# Tuning an antibody against a MaoC-like protein

A phenylalanine, flanked by a glycine and a proline, sits in a surface loop of this bacterial MaoC-like domain-containing protein. The binding site takes in that loop, other loops and short stretches of strand, mixing hydrophobic patches with arginines and aspartates. The binder is an antibody Fv. Every complex here is modelled, and every outcome is a prediction rather than a measurement.

Target sequence: MGRYFEEFNTGDVIESPSRVVTAEDIDTFVRLTGDNNRLHTDDAFAQSQGFPRRIAHGALVLSVATGLAWQTGILEDTTRAFRGITDWKFTLPVHPGDAIRIRGTITELKAYPRMKSGAVSIGLTVLNDAGQIVCTGSLNMLMAMRPAV

Starting antibody: VH: EVQLVESGGGLVQPGGSLRLSCVASGLTFEKSLMSWVRQAPGKGLEWVSAIIIASGYTYYSDSVKGRFTISRDSSMNTLYLQMDSLRVEDTAVYFCARVASYEDGINSDGSNAILYWGQGTLVTVSS VL: QSVVTQPPSVSAAPGQKVTISCSGGSFGFGFFGVSWYQQLPGTAPKLLIYDNNKRLSGIPDRFSGSKSGTSATLDITGLQTGDEADYYCGTFDGSSYRHVFGGGTKLTVL

In silico complex, binder last:
Amino acid sequence: MGRYFEEFNTGDVIESPSRVVTAEDIDTFVRLTGDNNRLHTDDAFAQSQGFPRRIAHGALVLSVATGLAWQTGILEDTTRAFRGITDWKFTLPVHPGDAIRIRGTITELKAYPRMKSGAVSIGLTVLNDAGQIVCTGSLNMLMAMRPAV
Amino acid sequence: EVQLVESGGGLVQPGGSLRLSCVASGLTFEKSLMSWVRQAPGKGLEWVSAIIIASGYTYYSDSVKGRFTISRDSSMNTLYLQMDSLRVEDTAVYFCARVASYEDGINSDGSNAILYWGQGTLVTVSS
Amino acid sequence: QSVVTQPPSVSAAPGQKVTISCSGGSFGFGFFGVSWYQQLPGTAPKLLIYDNNKRLSGIPDRFSGSKSGTSATLDITGLQTGDEADYYCGTFDGSSYRHVFGGGTKLTVL
């Protein structure tokens, strides 16, 4: 069971395991989304643009990061809604075989008692295996309040 | 304390080869972005190459691409630079460098500054 | 197109202030900001300032950095003869994982 709204505190730090972003992940994301940009599909083209190899979609990295946030356990069965994403910035490329992980910090909390819910903002830093930031942004969640007993 | 100790520099003729080594201590080598930065006599700093130790992905400046190979041996905490087809313009002091990581506490905003530098090893390419 | 430029030299007397400029050209410095390195004669560079204006632990507060627009500065106040060195600004290019340095500024303390 994840956290109810009352169990979050501003400044709480949450960390995920690492996950390797594979070439198969990228190919699956191309197939799923139709985003066939040659930066993601063609090593020679990526090299002509200054990358050593093709790169993962920024949106794939974002998607993996939301999955890593779920894997921390804090969102299990207590999430009412994923309300949005703010200030998401892509800072380093992720290549096939790079591993990423997240560090989340609870930045804002706002109660909505009539809705039995609260808004939780989670500031994410996505890190590679060299401790370099690959992207940053906030997940804006609506979390359930504790059930009445 | 962190230390980076380079070796393998020397005098070589144009077209020759050298292999530089850098032994790292006091840091988590496997979780590092490592780099070589060179400085020709009387000139400024020039980035040469980088490697993400864990994944083995490598990056090269255009001036050395195809001639230099960066590599590592994680079991020995050692970074290498194999320099082939050397030219007179490759004459420089070569510094081993380690980019700041999140765990160092100074990369929380992602500036990727070079936090640790070796003392350098001189490579002289002349006939 | 990360082009970073610095003046080749600056000088001032002991006790005075100097400002060393660093220009990122029309593209500026981006997300990675600016770092400043000191290289004393015959030694390796060392990090002074990271993330535009943050001093590394142990660096005196008479060294300060700032960034505005496409330019950055390193200010050194209360100059000492031991500050005589080459100073480099630099940034990081995320697409190529490369560091880009300015040409360096030689500080002479007269």

Numbering is sequential along each chain. Each candidate is built on the best design so far and compared with it.

## Heavy-chain S101P

Does heavy-chain S101P favour binding or disfavour it? The prediction strongly disfavours it.

Ser101, in CDR-H3, rests against the target's Gly131, and neighbouring heavy-chain Tyr102 forms a backbone hydrogen bond with the same glycine. With proline, the antibody cannot be placed reliably on the target. Proline restricts the backbone and lacks an amide hydrogen, so it may distort this close approach.

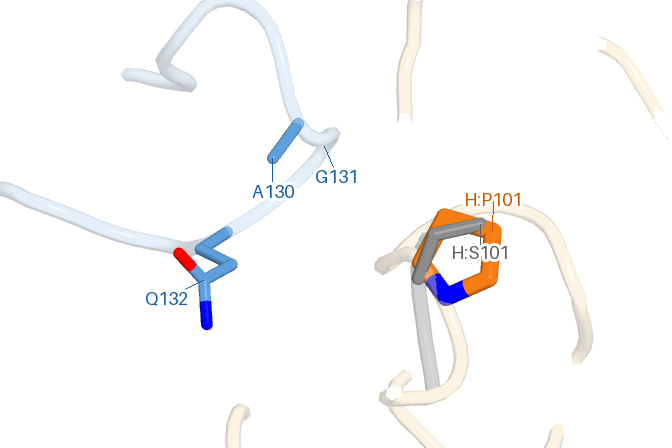
Heavy-chain S101P near the target's Ala130, Gly131 and Gln132, with the old side chain gray, the new one orange and target residues blue. Only one of the repeated predictions is pictured each time, with dashes for its possible hydrogen bonds; a bond that most other predictions lack is treated as absent in the text.

## Light-chain F32Q + G94A + S95M

Is light-chain F32Q + G94A + S95M predicted to be beneficial, detrimental or neutral? Beneficial.

Gln32, in CDR-L1, trades phenylalanine's packing on the target's Thr91 and Leu92 for a hydrogen bond to the Thr91 backbone. In CDR-L3, Ala94 reaches target Leu92, which glycine only grazed, and Met95 covers target Gly50 as well as Phe51. More nonpolar coverage plausibly helps, although no mutation can be credited alone. Heavy-chain Tyr57 also loses its hydrogen bond to target Arg53. All three mutations are carried forward.

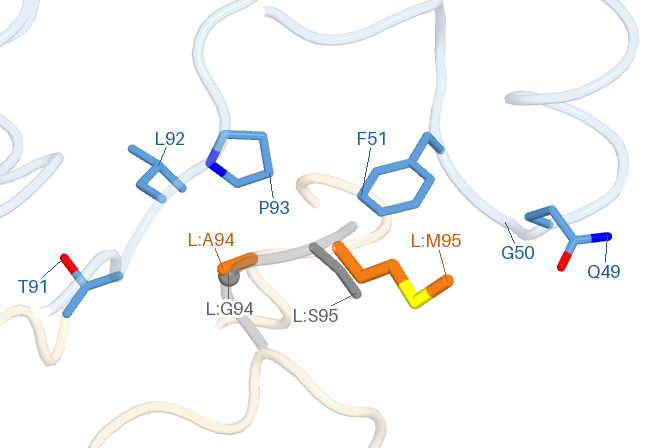
Light-chain S95M and G94A beside the target's Gly50, Phe51 and Leu92.

## Heavy-chain Y102E

Does heavy-chain Y102E strengthen or weaken the modelled complex? It weakens it greatly.

Tyr102 hydrogen-bonds to the target's Arg103 and lies across Arg103, Thr125, Leu127 and Ile133. Glutamate keeps the backbone bond to Gly131 and forms salt bridges with Arg101 and Arg103, but no longer reaches Thr125 or Ile133. Heavy-chain Glu103 also loses its own bridge to Arg101. Exposed charge pairs apparently cannot replace the broad coverage of the ring.

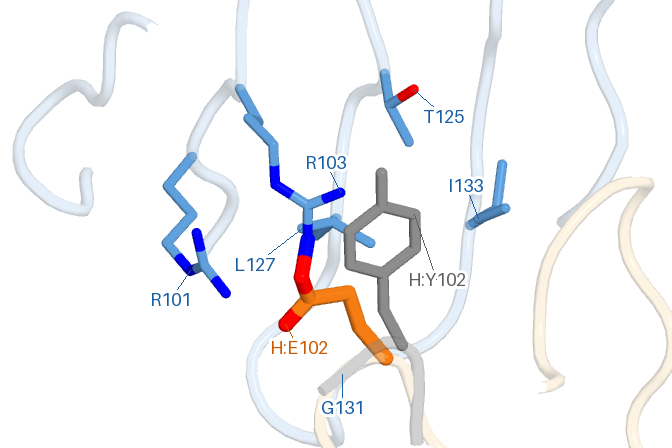
Heavy-chain Y102E among the target's Arg101, Arg103, Thr125, Leu127 and Ile133.

## Light-chain M95I + S96G

Could light-chain M95I + S96G cost the binder some of its grip? No, the predicted grip tightens.

Ile95 covers the target's Gly50 and Phe51 as methionine did, and Gly96, like serine, only skims target Gly50 and Pro52. These unchanged contacts do not explain the gain. Isoleucine's lower flexibility or glycine's backbone freedom might contribute. Both mutations are kept.

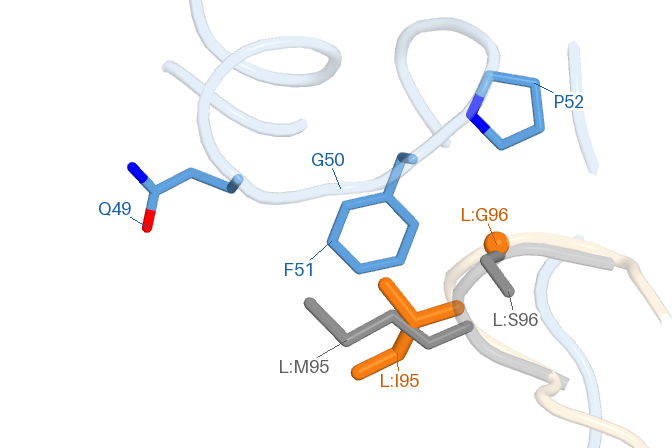
Light-chain M95I and S96G next to the target's Gly50, Phe51 and Pro52.

## Heavy-chain K31I + S55K + S101Q

Is heavy-chain K31I + S55K + S101Q expected to favour binding or disfavour it? To disfavour it, by a wide margin.

Position 31, in CDR-H1, stays at the fringe of the interface. Lys55, in CDR-H2, reaches beyond serine to meet the target's Asp98 and Asp129 and hydrogen-bond to the Gly97 backbone. Gln101 stays against target Gly131 and adds a bond to the Ala130 backbone. Light-chain Tyr97 loses its packing on target Gln132, but the contacts hardly account for so large a decline.

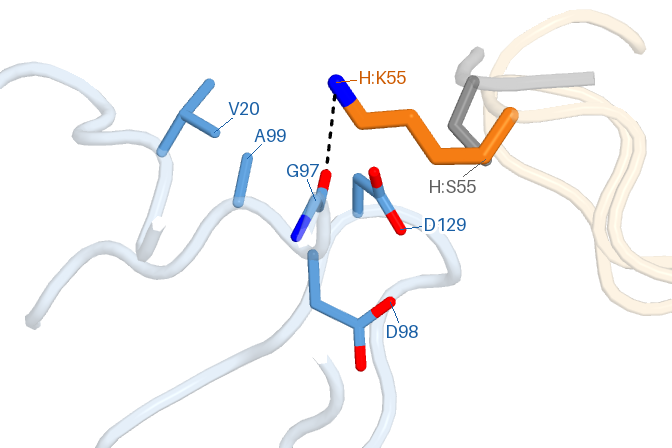
Heavy-chain S55K near the target's Gly97, Asp98 and Asp129.

## Heavy-chain Y102I + light-chain I95E

How does the prediction rate heavy-chain Y102I + light-chain I95E: beneficial, detrimental or neutral? Severely detrimental.

Ile102 still touches the target's Arg103 and Leu127, but gives up tyrosine's hydrogen bond to Arg103 and its reach to Thr125 and Ile133. Glu95 leaves target Gly50 and brings a charge against Phe51. Light-chain Tyr97 also lets go of target Gln132. Either mutation could be responsible, though the lost coverage at 102 echoes Y102E.

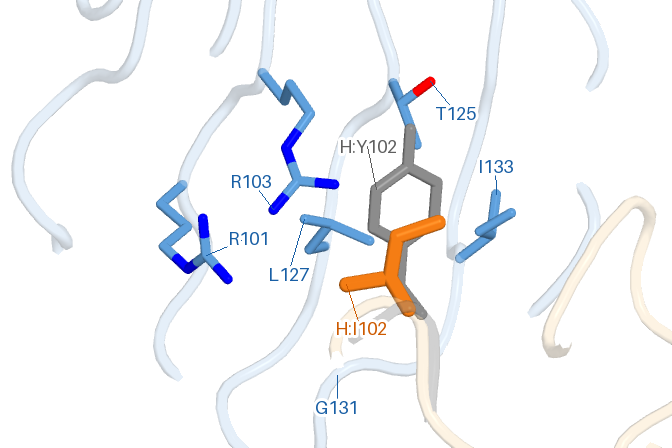
Heavy-chain Y102I facing the target's Arg103, Thr125, Leu127 and Ile133.

## Heavy-chain S55D

Does heavy-chain S55D strengthen or weaken the complex? It is predicted to weaken it.

Ser55 makes only glancing contact with the target's Asp129. Aspartate places a negative charge close to target Asp98, so repulsion is the likely cause. Even a residue that contributes little can do harm when its replacement faces a like charge.

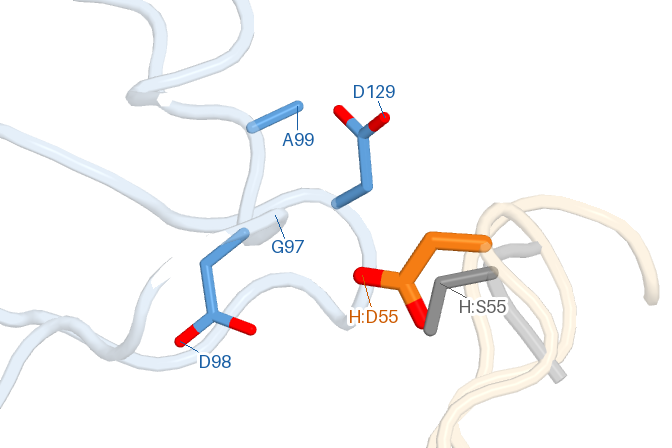
Heavy-chain S55D beside the target's Asp98 and Asp129.

## Light-chain I95H + G96Y

Could light-chain I95H + G96Y loosen the binder's hold? Yes, the modelled hold loosens sharply.

His95 retains isoleucine's contacts with the target's Gly50 and Phe51 and adds a hydrogen bond to the Gln49 backbone. Tyr96 lies against Gly50, which glycine scarcely reached. However, light-chain Phe92 comes away from target Leu92. The bulky rings may shift CDR-L3, costing more than their new contacts return.

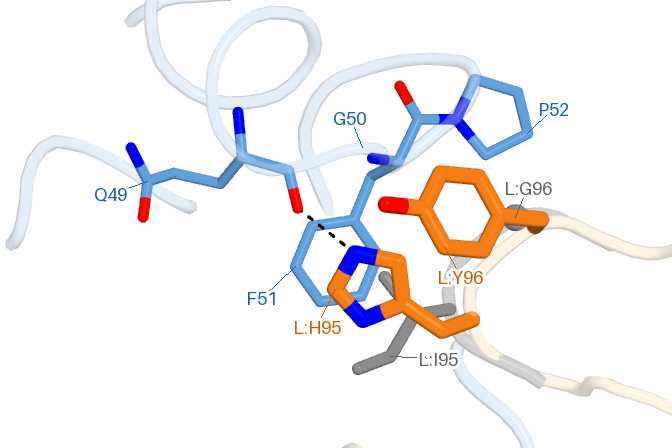
Light-chain I95H and G96Y along the target's Gln49, Gly50 and Phe51.

## Heavy-chain Y59L + light-chain F92P + Y97I

Does heavy-chain Y59L + light-chain F92P + Y97I favour binding or disfavour it? It heavily disfavours predicted binding.

Heavy-chain Tyr59 rests on the target's Pro52 and hydrogen-bonds to Arg53. Light-chain Phe92 and Tyr97 both lean on target Leu92, and Tyr97 also bonds to Gln132. With all three rings replaced, no dependable binding arrangement emerges. Losing their surfaces and hydroxyls could explain this, as could a proline in CDR-L3.

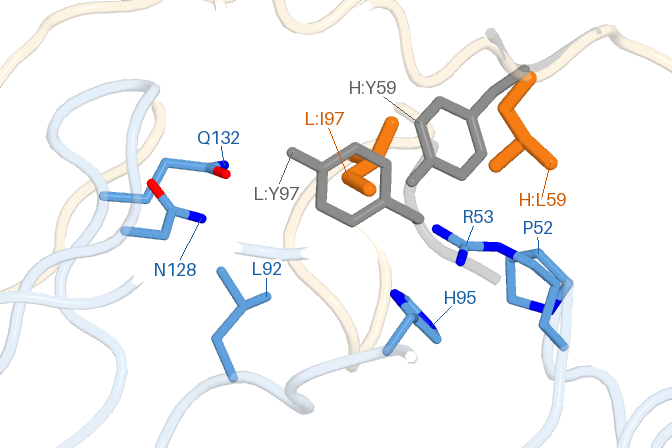
Light-chain Y97I and heavy-chain Y59L, laid onto the earlier design's pose, near the target's Pro52, Arg53, Leu92 and Gln132.

## Heavy-chain S32D + D109G + light-chain Y97S

Would you expect heavy-chain S32D + D109G + light-chain Y97S to be beneficial, detrimental or neutral? It is computed to be highly detrimental.

Ser97 cannot span the gap to the target's Leu92 and Gln132, so tyrosine's packing and hydrogen bond vanish. Asp32 remains peripheral, near target Asp129, and Gly109 gives up a faint contact with target Ile133. Heavy-chain Lys31 also comes close to the like-charged target Arg101. The missing tyrosine is the leading suspect, but it is not tested alone.

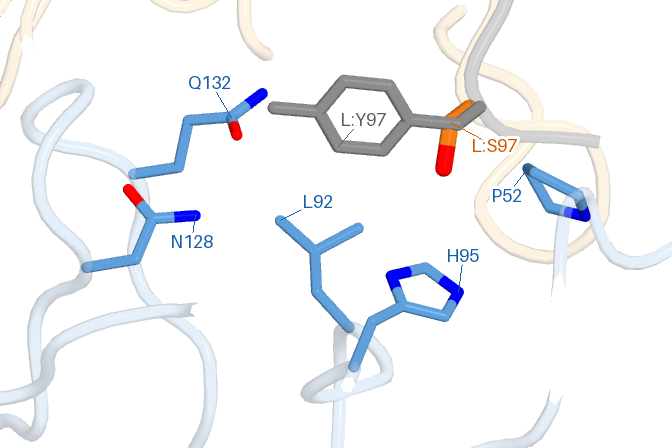
Light-chain Y97S with the target's Leu92, His95 and Gln132.

## Heavy-chain S55A + Y59E + light-chain F92R

Does heavy-chain S55A + Y59E + light-chain F92R strengthen or weaken the predicted complex? It weakens it substantially.

Ala55 drops serine's marginal contact. Glu59 still touches the target's Pro52 but loses the hydrogen bond to Arg53, despite its complementary charge. Arg92 stays against target Leu92 and bonds to the Thr91 backbone. Meanwhile, heavy-chain Asn112 and light-chain Tyr97 both lose their hydrogen bonds to target Gln132. Swapping rings for charges may unsettle the interface well beyond the mutated positions.

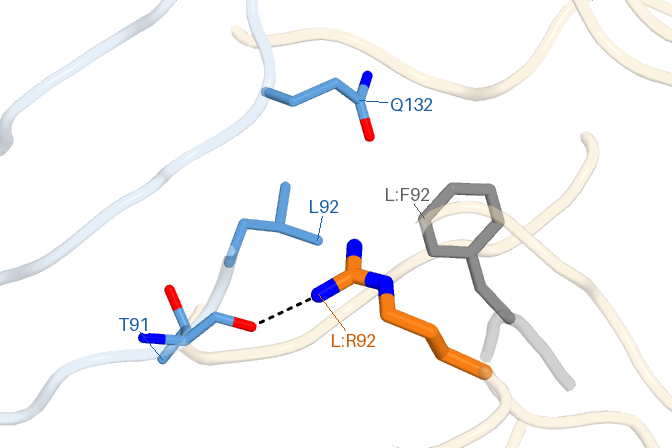
Light-chain F92R beside the target's Thr91, Leu92 and Gln132.

## Heavy-chain S108N + light-chain G96E

Could heavy-chain S108N + light-chain G96E cost the binder some grip? Yes, the predicted grip loosens.

Asn108 loses serine's slight contact with the target's Ile133. Glu96 presses on target Gly50 without finding a charged partner, and heavy-chain Lys31 again approaches target Arg101. As with G96Y, a larger residue at 96 may suit the loop poorly, though neither candidate isolates that effect.

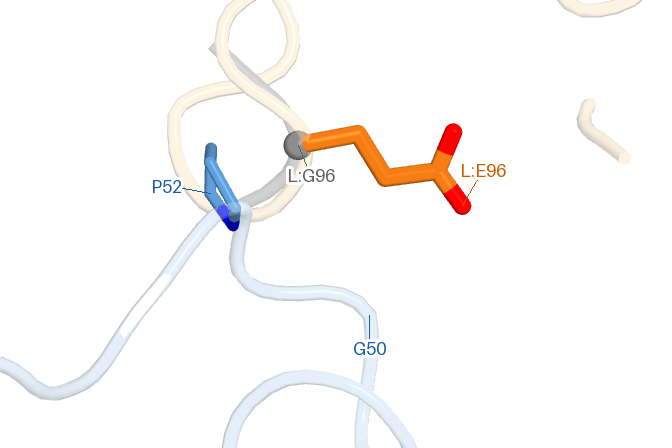
Light-chain G96E near the target's Gly50 and Pro52.

## Heavy-chain Y57L

Does heavy-chain Y57L favour binding or disfavour it? The prediction favours it.

Tyr57, in CDR-H2, lies against the target's Arg53 and Gly97, whereas leucine settles on Gly97 and Asp98. Its neighbours gain contacts: the heavy-chain Thr58 backbone hydrogen-bonds to Arg53, and heavy-chain Tyr59 packs against Arg53 and bonds to target His95. Removing the ring seems to let them engage. Leu57 joins the best design so far.

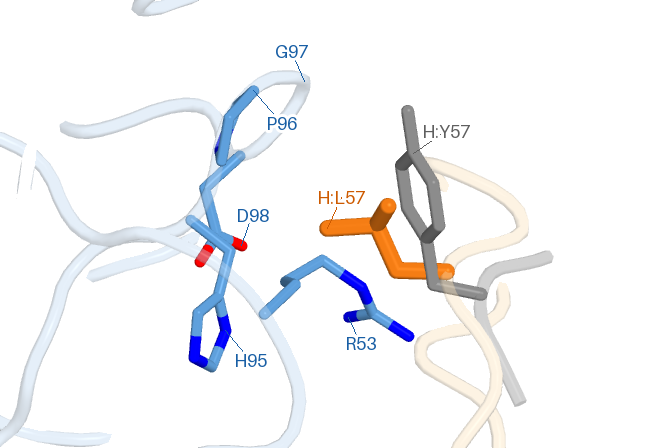
Heavy-chain Y57L among the target's Arg53, Gly97 and Asp98.

## Heavy-chain N107D + light-chain Q32F + I95G

Is heavy-chain N107D + light-chain Q32F + I95G beneficial, detrimental or neutral in the model? Very detrimental.

Gly95 has no side chain to cover the target's Gly50 and Phe51. Phe32 exchanges the hydrogen bond to target Thr91 for packing on Leu92, and Asp107 loses a weak contact with the target's Gly131 loop. Heavy-chain Thr58 and Tyr59 also lose their bonds to target Arg53. Undoing the earlier light-chain contacts probably matters, but the blame cannot be divided.

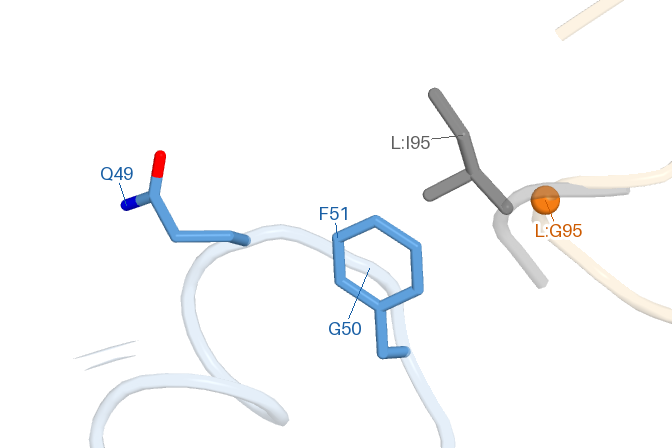
Light-chain I95G opposite the target's Gln49, Gly50 and Phe51.

## Heavy-chain L57G

Does heavy-chain L57G strengthen or weaken the complex? Neither, as far as the prediction can tell.

Glycine abandons leucine's contacts with the target's Gly97 and Asp98 and only brushes Arg53, at no clear cost. This suggests that Y57L helps mainly by removing tyrosine, with leucine's own packing adding little. Leu57 stays.

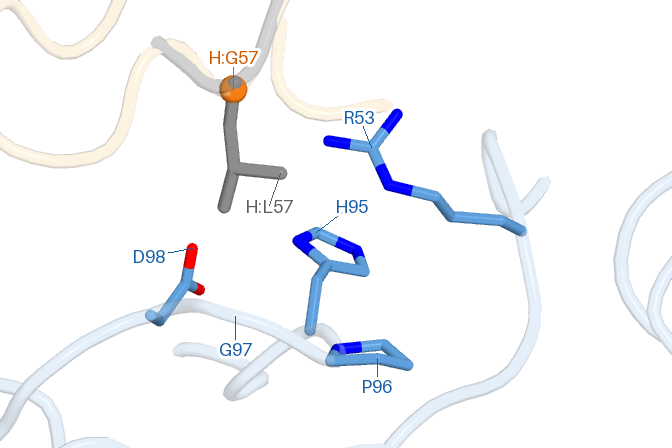
Heavy-chain L57G near the target's Arg53, Gly97 and Asp98.

## The resulting antibody

The best design overall carries heavy-chain Y57L and light-chain F32Q + G94A + S95I + S96G. Its interface is modelled with confidence, and it is predicted to bind far better than the starting antibody.

Final sequence: VH: EVQLVESGGGLVQPGGSLRLSCVASGLTFEKSLMSWVRQAPGKGLEWVSAIIIASGLTYYSDSVKGRFTISRDSSMNTLYLQMDSLRVEDTAVYFCARVASYEDGINSDGSNAILYWGQGTLVTVSS VL: QSVVTQPPSVSAAPGQKVTISCSGGSFGFGFQGVSWYQQLPGTAPKLLIYDNNKRLSGIPDRFSGSKSGTSATLDITGLQTGDEADYYCGTFDAIGYRHVFGGGTKLTVL

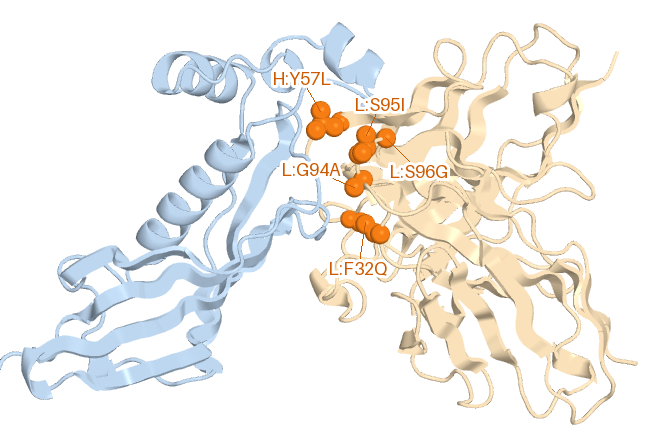
The whole final complex, with the target pale blue, the binder pale orange and side chains that differ from the start as orange spheres.

## What this target wants

On the heavy chain, the predictions favour tyrosine at 102, spread over the target's Arg103, Thr125, Leu127 and Ile133 with its backbone bonded to Gly131. Around it, the best design keeps Ser101, Glu103 paired with target Arg101, and Asn112 bonded to target Gln132. Position 57 does better with leucine or glycine than with tyrosine, apparently leaving Thr58 and Tyr59 room to engage the target's Arg53 and His95.

On the light chain, where the evidence comes from combined mutations, the predictions favour an aliphatic residue at 95 against target Phe51, flanked by Ala94 and Gly96. They also favour Gln32 bonded to the target's Thr91 backbone, aromatic Phe92 and Tyr97 around target Leu92, and the Tyr97 bond to target Gln132.

The predictions argue against proline at heavy-chain 101, a negative charge at heavy-chain 55 and, less certainly, bulk at light-chain 96. They also discourage trading the rings at heavy-chain 59 and 102 or light-chain 92 and 97 for smaller or charged side chains, even when the trade offers a new salt bridge or hydrogen bond.